How can a small helical protein cover a largely hydrophobic surface while also satisfying the charged and polar groups around it? That is the problem at this site on calcineurin B homologous protein 3 from Xenopus laevis, where helices and loops present aliphatic and aromatic side chains alongside carboxylates, amides and basic residues.

Target sequence: GLSHSHSVETRELVEKTGFSAEQIEHLHKRFKSLSGDEPTIRRGHLNDISDLVLNPIRSKIIDAFFDKRNLRKGPSGYVEEINFEEFLIIMSYFRPLSQHMDEENISVCRTDKLRFLFNMYDSDNDNKITLEEYRKVVEELLSGNPNIEKEMARSIADGAMLEAASICVGQMEPDQVYEGITFDDFLKIWEGIDIETKMHIRFLNMESIPSCR

Starting minibinder, 86 residues: NLLARYREFLRQPLRRVRRARSDDELEAALNEASIVAITSPLTLRVVIFLAREESDDDDEEVEEEIEELREAMEEVDEALREIARR

Computed backbone of the complex, before any changes:
């Protein structure tokens, strides 16, 4: 866990990330495990984590850890390594909602989660997702499952792309040229869908293996 | 058939969660469930639309399978909510 070095540093991390001090201590142990006790994590440290072995877009999720947009370090580009504070910022996008959050805080959390997803789809870092990029991500998400044949994944992804196009293009003026899905368009695609419940990862709360075996 | 295969896509992570024998297996299964849950809101609608396009408007068997599919989606969402409460 964290040393007794500074409660001020822990308090600042709580404020920046929304994690409790106990959660931060747990995540610090996780960070040290992933980094091999080095002060930073590189991509190589994340390539083999068991948490993502079944995830068909694990390379995009790993890239997202190093995306400057998600680390609040600029509008584009990637860093080569992240420190513990940066690791916590990334993990905070996957933090579950608290029962005590008011509507304003829930809305901010929802927007932050959707921005993270948008950035992951926007591989070119140009603040637009082409309909083909959107289709490809959907197809990739479906193709990781043996129950979904390649043709079926393609058919469903094509349908999802057409649905997204209907939402986005149908709101344009007749003389506008479609340039891709903006973040505002992306919010409309997710309107009425409870992303804040669906987007979390258990890195935070490693429950003990049941002791009675 | 499309509905049956998509229902298995939704339920496979839950079976892996139930069968997990280690923290590593559990975390992988929960991450898979999260991806399924994130993927499914728009793809579920497309799957339902396609199934109805190939059936009669009043096909009771298709509508029962659609309801089973919606129940499977809710099972995934509830599992994720339970984990989030911890």
């Amino acid at each position: 866990g964290l040393s007794h070095s500074h409660s001020v540093e822990t308090r600042e991390l709580v404020e920046k990330t929304g994690f409790s001090a106990e959660q931060i201590e747990h995540l610090h142990k996780r960070f040290k495990s992933l980094s091999g006790d080095e002060p930073t994590i590189r991509r190589g440290h994340l390539n083999d984590i068991s948490d993502l072995v079944l995830n068909p877009i694990r390379s995009k999720i790993i890239d997202a850890f190093f995306d400057k947009r998600n680390l609040r370090k600029g509008p584009s580009g990637y860093v080569e390594e992240i420190n513990f504070e940066e690791f916590l910022i990334i993990m905070s996008y996957f933090r579950p909602l608290s029962q005590h959050m008011d509507e304003e805080n829930i809305s901010v959390c929802r927007t932050d989660k959707l921005r993270f997803l948008f950035n992951m789809y926007d591989s070119d870092n140009d603040n637009k997702i082409t309909l083909e990029e959107y289709r490809k991500v959907v197809e990739e998400l479906l193709s990781g499952n043996p129950n979904i044949e390649k043709e079926m994944a393609r058919s469903i992804a094509d349908g999802a792309m057409l649905e997204a196009a209907s939402i986005c293009v149908g709101q344009m003026e007749p003389d506008q040229v479609y340039e891709g899905i903006t973040f505002d368009d992306f919010l409309k695609i997710w309107e009425g869908i409870d992303i804040e419940t669906k987007m979390h990862i258990r890195f935070l709360n490693m429950e003990s293996i049941p002791s009675c075996r | 058939n499309l509905l049956a295969r998509y229902r298995e896509f939704l339920r496979q992570p839950l079976r892996r969660v139930r069968r997990a024998r280690s923290d590593d297996e559990l975390e992988a299964a929960l991450n898979e469930a999260s991806i399924v849950a994130i993927t499914s809101p728009l793809t579920l609608r497309v799957v339902i639309f396609l199934a109805r396009e190939e059936s009669d408007d009043d096909d009771e068997e298709v509508e029962e399978e659609i309801e089973e599919l919606r129940e499977a989606m809710e099972e995934v969402d509830e599992a994720l909510r339970e984990i989030a409460r911890r």

All structures and effects described here are a model's predictions, plausible but unverified by measurement. Each candidate makes replacements in the binder and is compared with the baseline, the best design so far.

Should the binder carry E27N and I35G, its predicted affinity holds steady. Asn27 removes a negative charge from beside target Asp51, while Gly35 only grazes target Asn55, Ile57 and Leu141, against which the isoleucine rests. A gain and a loss may be cancelling. The start remains the baseline.

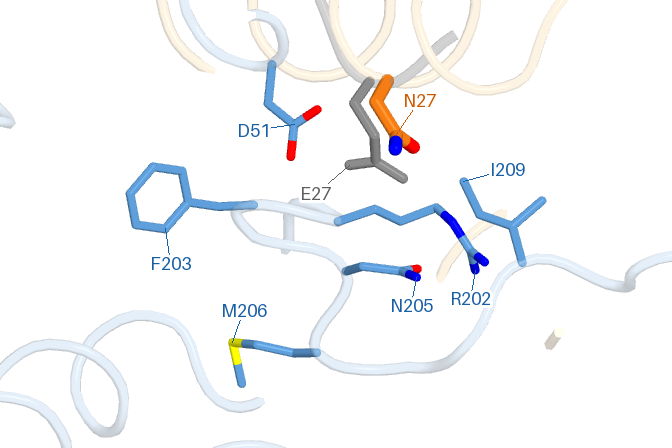
E27N near target Asp51, Arg202 and Ile209, with the old side chain in gray, the new in orange and target residues in blue. Each close-up shows one of several predicted models, with close polar atoms joined by dashes; the text goes by what most predictions agree on, which may be fewer bonds.

R5Y renders the binder far less potent in predicted binding. Binder Arg5 forms a salt bridge with target Glu149 and lies against Met152. Tyrosine gives up both for target Leu142, Asn145 and Ile148, and the pose shifts, suggesting that the ring is accommodated at the expense of the wider fit.

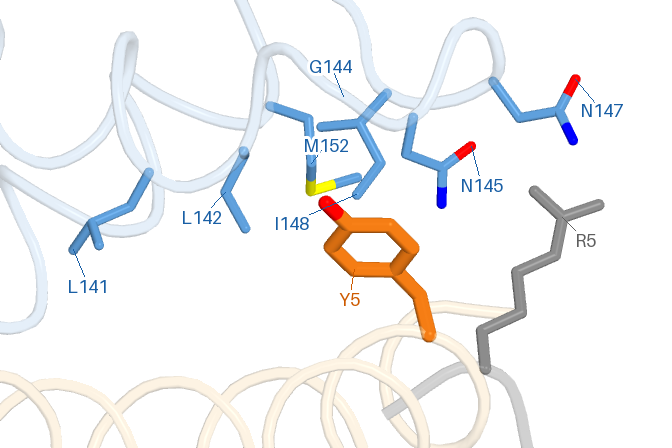
R5Y with target Leu142, Asn145, Ile148 and Met152.

With E27N and F49R, binding is expected to increase. Binder Phe49 has no lasting partner, whereas Arg49 forms a salt bridge with target Glu163, and Asn27 again removes the like charge near target Asp51. Both plausibly suit these acidic spots, although their shares cannot be separated. The pair enters the baseline.

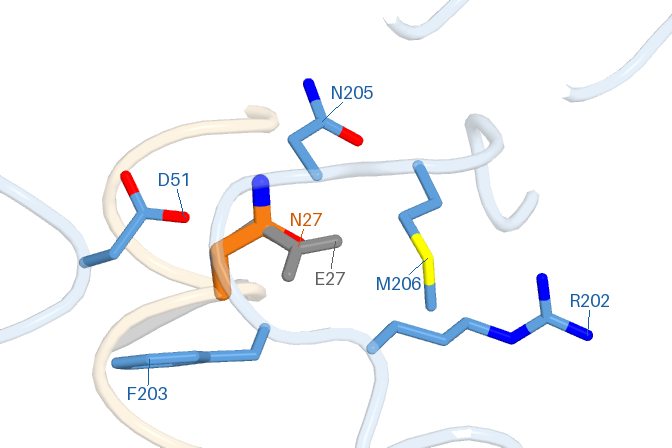
E27N with target Asp51, Arg202 and Asn205.

The candidate with R21D, N31S and D77E is modelled to bind as well as the baseline. Binder position 21, in a loop, has no stable contact either way. Ser31 keeps the hydrogen bond to the backbone of target Asp51, and Glu77 keeps the salt bridge to target Lys198, so the chemistry changes little. None is retained.

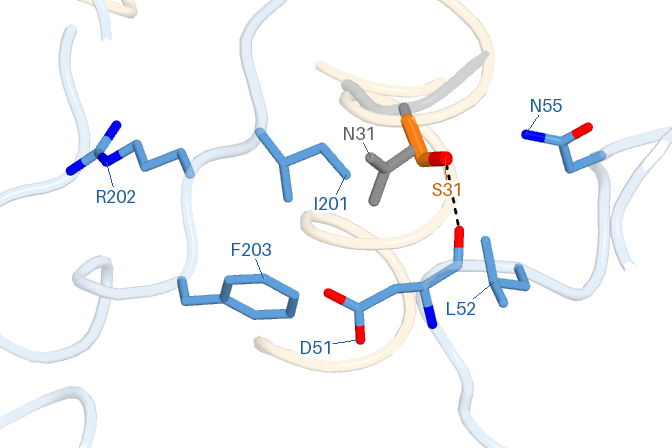
N31S with target Asp51, Asn55 and Phe203.

Should the binder carry R5I, V17H and V46R, its computed affinity stays about level, and the baseline stands. Ile5 exchanges the salt bridge to target Glu149 for contact with target Asn147 and Ile148, and His17 finds no steady partner. Arg46 covers target Ile156, Gly159 and Ala160 as valine does, perhaps using its aliphatic stem. The pose shifts without net benefit.

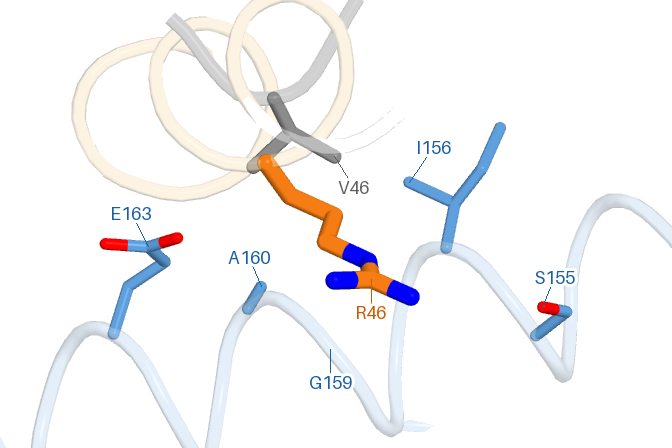
V46R with target Ile156, Gly159, Ala160 and Glu163.

D23E with I35G renders the binder less potent in the model. Glu23 reaches target Asn205, but Gly35 has no side chain to lay against target Asn55 and Ile57. Lost packing and glycine's poor helix propensity could contribute, though neither replacement is isolated.

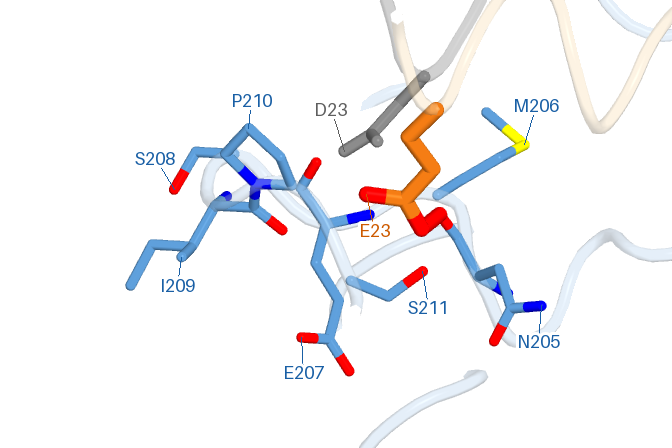
D23E with target Asn205, Glu207, Ser208 and Ile209.

Once R5A, N31Y and V46A are made, binding is expected to decrease. Tyr31 abandons the hydrogen bond to target Asp51 and reaches hydrophobic target residues including Ile61, Phe94 and Phe116. Ala5 loses its salt bridge, Ala46 keeps valine's partners, and the pose shifts. The new ring may be too large for the original seating.

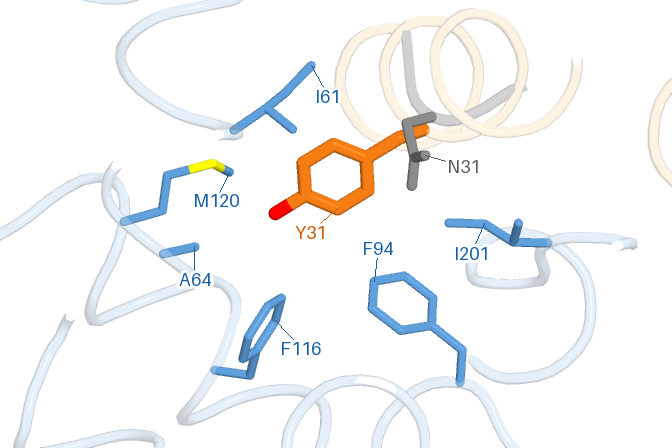
N31Y with target Ile61, Phe94, Phe116 and Met120, the old binder overlaid on the new pose.

The D23E, I35G and I83A candidate is predicted to bind about as well as the baseline and is set aside. Glu23 approaches the like charge of target Glu207, Gly35 again makes only glancing contact, and the backbone of Ala83 hydrogen-bonds to target Arg202. Since the first two replacements fare worse without it, I83A appears to compensate here.

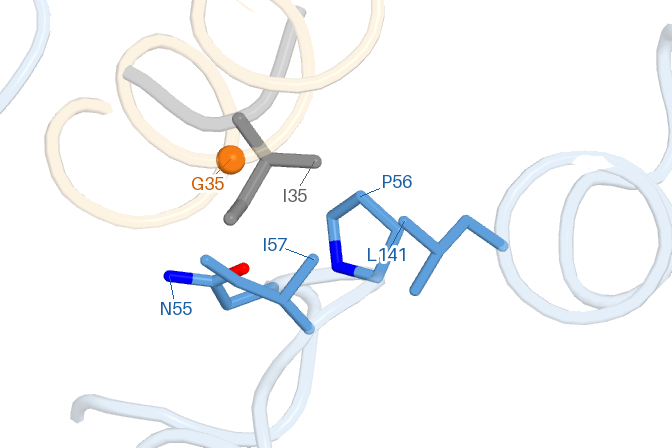
I35G with target Asn55, Pro56 and Ile57.

Should the binder carry R5A alone, its predicted affinity falls slightly. Alanine still touches target Met152 but cannot pair with target Glu149 or reproduce arginine's hydrogen bond to the Asn147 backbone. The small penalty suggests that these polar links are worth relatively little, and that tyrosine's much larger cost involves more than losing them.

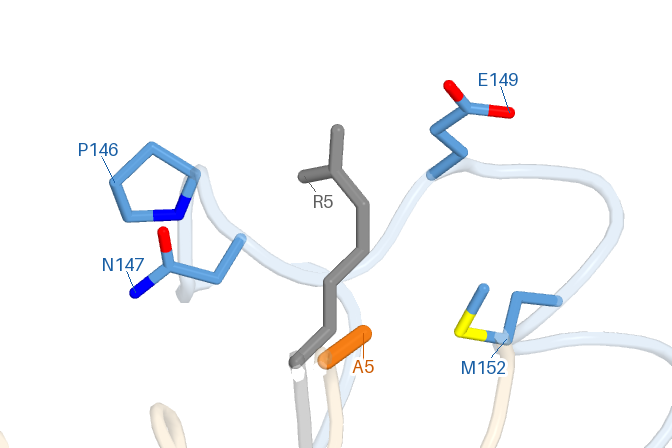
R5A with target Asn147, Glu149 and Met152.

I38L renders the binder slightly more potent by prediction and joins the baseline. Isoleucine meets target Trp190, Ile195 and Met199, while leucine keeps only Ile195 of these, so its contacts do not explain the gain. Leucine's greater preference for helices is one possibility.

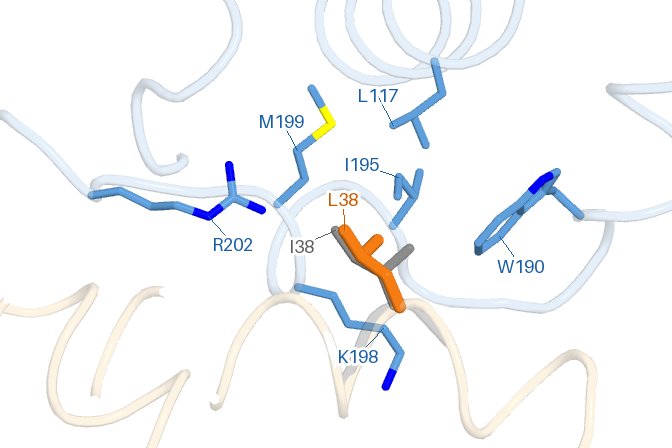
I38L with target Trp190, Ile195 and Met199.

With R5A, V46A and I83A together, binding is expected to increase slightly. Ala5 lies against target Asn147 and Ile148 without the salt bridge. Ala46 still covers target Ile156, Gly159 and Ala160, and Ala83 skims target His200 and Arg202. Binder Leu42 gains contact with target Tyr134 and Ala160, perhaps because its helix settles closer. No single replacement can take the credit, and all three are carried forward.

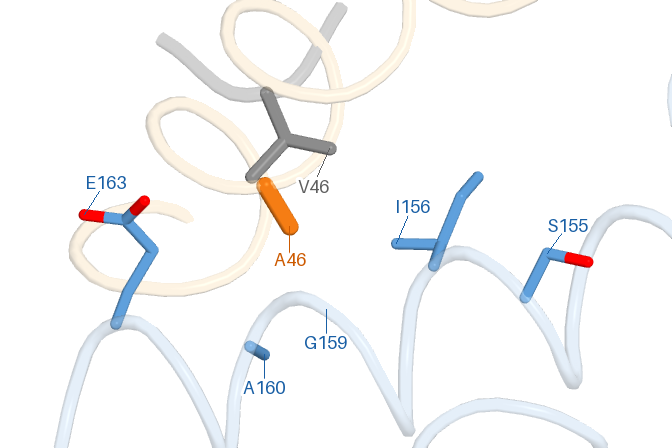
V46A with target Ile156, Gly159 and Ala160.

The N31F and L80Q candidate is computed to be a far worse binder than the baseline. Phe31 trades a hydrogen bond to target Asn55 for hydrophobic contact with target Leu52, Ile61 and Phe94. Gln80 adds a hydrogen bond to the backbone of target Lys198, but binder Ala28 and Glu32 both leave target Leu54. An aromatic residue at position 31 again accompanies a loss, making it the likelier cause.

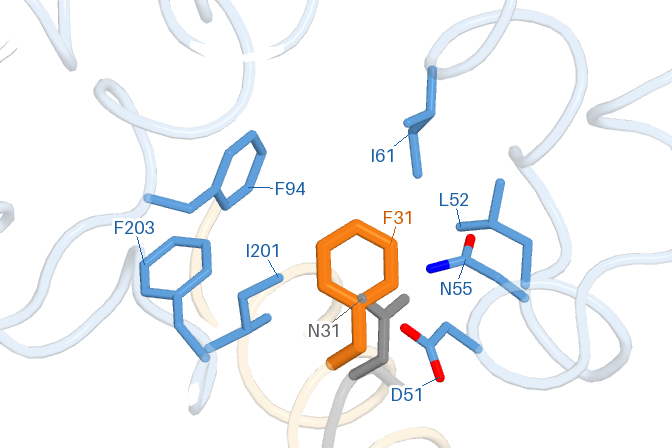
N31F with target Leu52, Asn55, Ile61 and Phe94.

Should the binder carry A28R, S34A and L38I, its modelled affinity holds steady. Position 28 moves from target Leu54 to a hydrogen bond with target Ser50. Ala34 loses serine's bond to the backbone of target Lys198 but touches target Phe203, and Ile38 stays against target Leu117 and Trp190. These exchanges seem to balance, and none is kept.

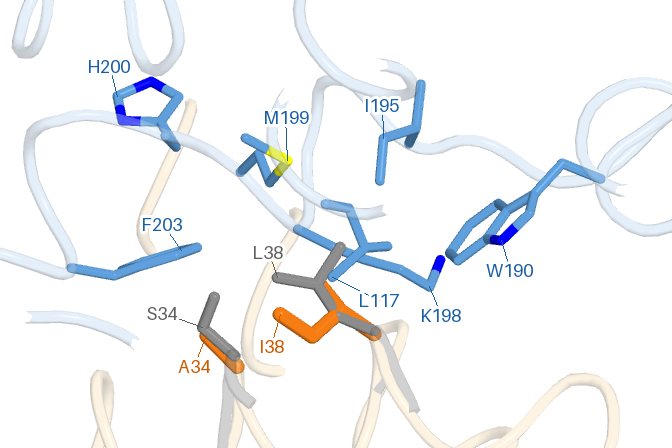
L38I and S34A with target Leu117, Trp190, Lys198 and Phe203.

S34I renders the binder less potent in predicted binding. Like alanine, isoleucine swaps the hydrogen bond to target Lys198 for contact with target Phe203. Here, however, binder Asn31 also loses its bond to target Asn55, suggesting that a bulky beta-branched side chain unsettles this stretch of the interface.

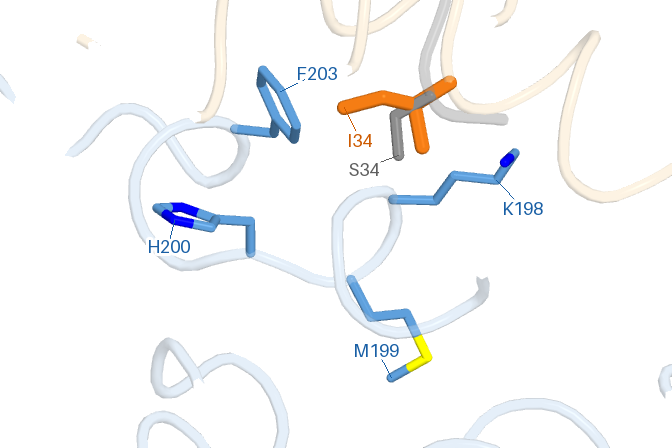
S34I with target Lys198, His200 and Phe203.

Once L38I is made alone, binding is expected to stay level with the baseline. Isoleucine retains target Leu117, Lys198 and Met199 while losing Trp190 and Ile195. Leucine stays, but its earlier advantage looks marginal and may depend on the surrounding sequence.

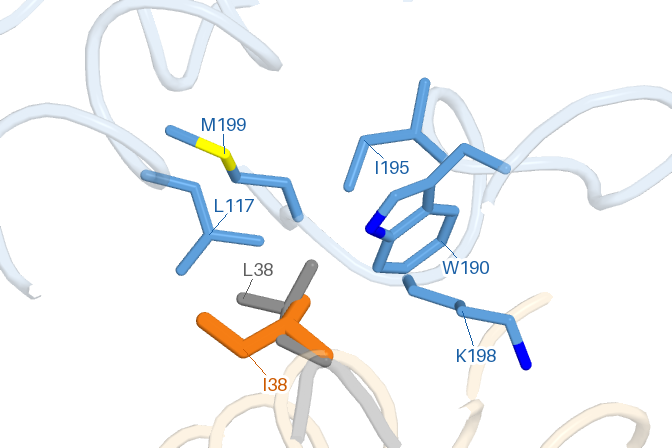
L38I with target Leu117, Trp190, Ile195 and Met199.

The D23K and R45V candidate is predicted to match the baseline, which is unchanged. Lys23 gains contact with target Met206 and Arg213. Val45 still touches target Glu163 but loses the salt bridge to it. Binder Arg49 also pairs with that carboxylate, which may soften the loss.

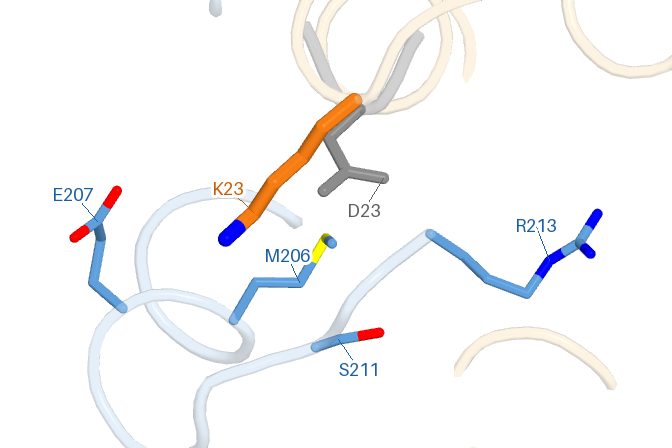
D23K with target Met206, Glu207 and Arg213.

Should the binder carry N27V, T39V and T43W, its computed affinity falls. Val27 loses a hydrogen bond to target Asn205, while Val39 keeps threonine's contact with target Leu141. Trp43 extends beyond target Ile156 to Val138, Leu141 and Leu142, and hydrogen-bonds to target Tyr134. Binder Phe9 meanwhile loses target Leu141, so crowding is plausible, though the cause is not isolated.

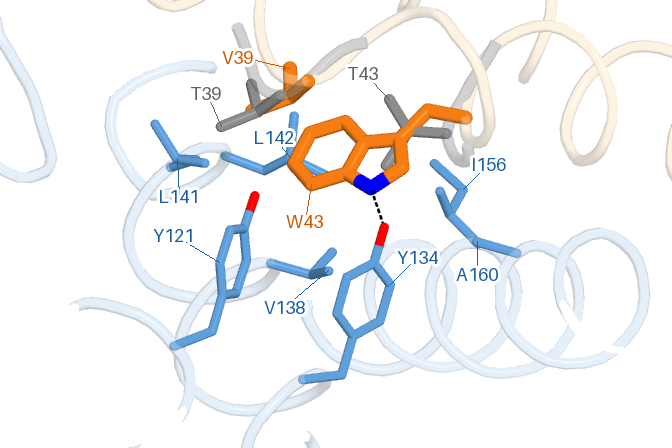
T43W and T39V with target Tyr134, Val138, Leu141 and Ile156.

N27R, S34E and L38I render the binder neither more nor less potent in the model, and are not retained. Arg27 leaves target Asn205 for Asp51 and Ile209, and Ile38 remains against target Leu117 and Trp190. Glu34 forms a salt bridge with target Arg202, which may make up for serine's lost hydrogen bond.

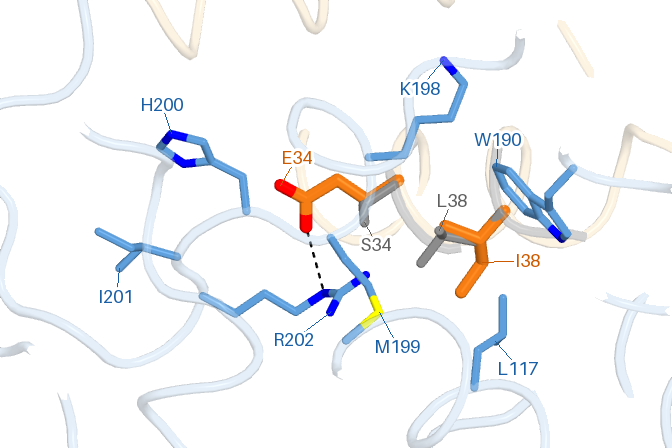
L38I and S34E with target Leu117, Trp190, Lys198 and Arg202.

With L38V and L42R, binding is expected to decrease. The shorter Val38 no longer reaches target Ile195 or Met199. Arg42 gains a salt bridge to target Glu163 but surrenders leucine's contacts with target Tyr134, Ala160 and Ala164. The new charge pair apparently does not repay the hydrophobic packing lost across the two positions.

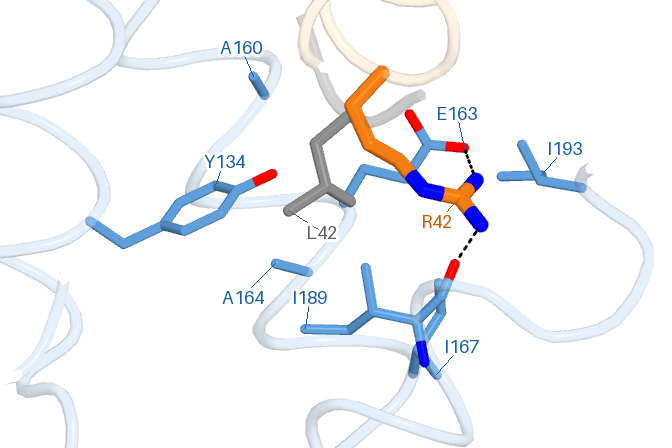
L42R with target Tyr134, Ala160, Glu163 and Ile189.

The best design overall carries R5A, E27N, I38L, V46A, F49R and I83A. It is predicted to bind far better than the start, and its interface is modelled with confidence.

Final sequence: NLLAAYREFLRQPLRRVRRARSDDELNAALNEASIVALTSPLTLRAVIRLAREESDDDDEEVEEEIEELREAMEEVDEALREAARR

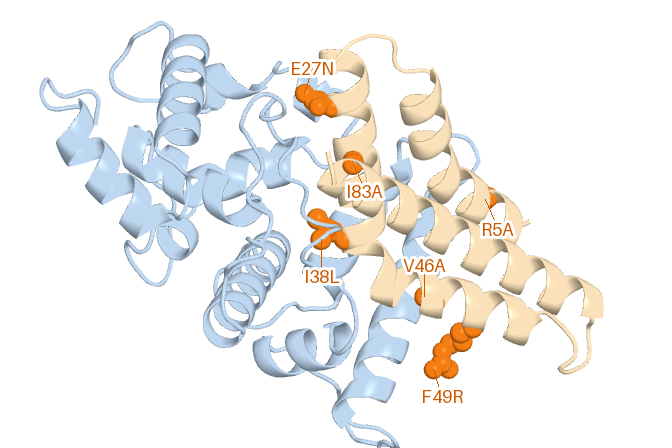
The final complex, with the target in pale blue, the binder in pale orange and side chains that differ from the start as orange spheres.

The predictions favor a binder whose second helix carries the interface with moderately sized hydrophobic side chains. Binder Ile35 lies against target Ile57 and Ile61, leucine or isoleucine at 38 against target Leu117 and Met199, and Leu42 against target Tyr134 and Ile189. Alanine suffices at 46, opposite target Gly159. From the other helices, binder Leu2 and Phe9 extend the nonpolar cover, and an acidic residue at 77 pairs with target Lys198.

Around this core, the model favors arginine at binder position 49 facing target Glu163, together with a neutral residue at 27 near target Asp51. A small hydrogen-bonding side chain suits position 31, and serine suits 34, where alanine and glutamate are tolerated in combination. The predictions argue directly against tyrosine at 5 and isoleucine at 34. Less certainly, because these come with other replacements, they disfavor aromatic rings at 31, glycine at 35, tryptophan at 43, and arginine at 42 paired with valine at 38.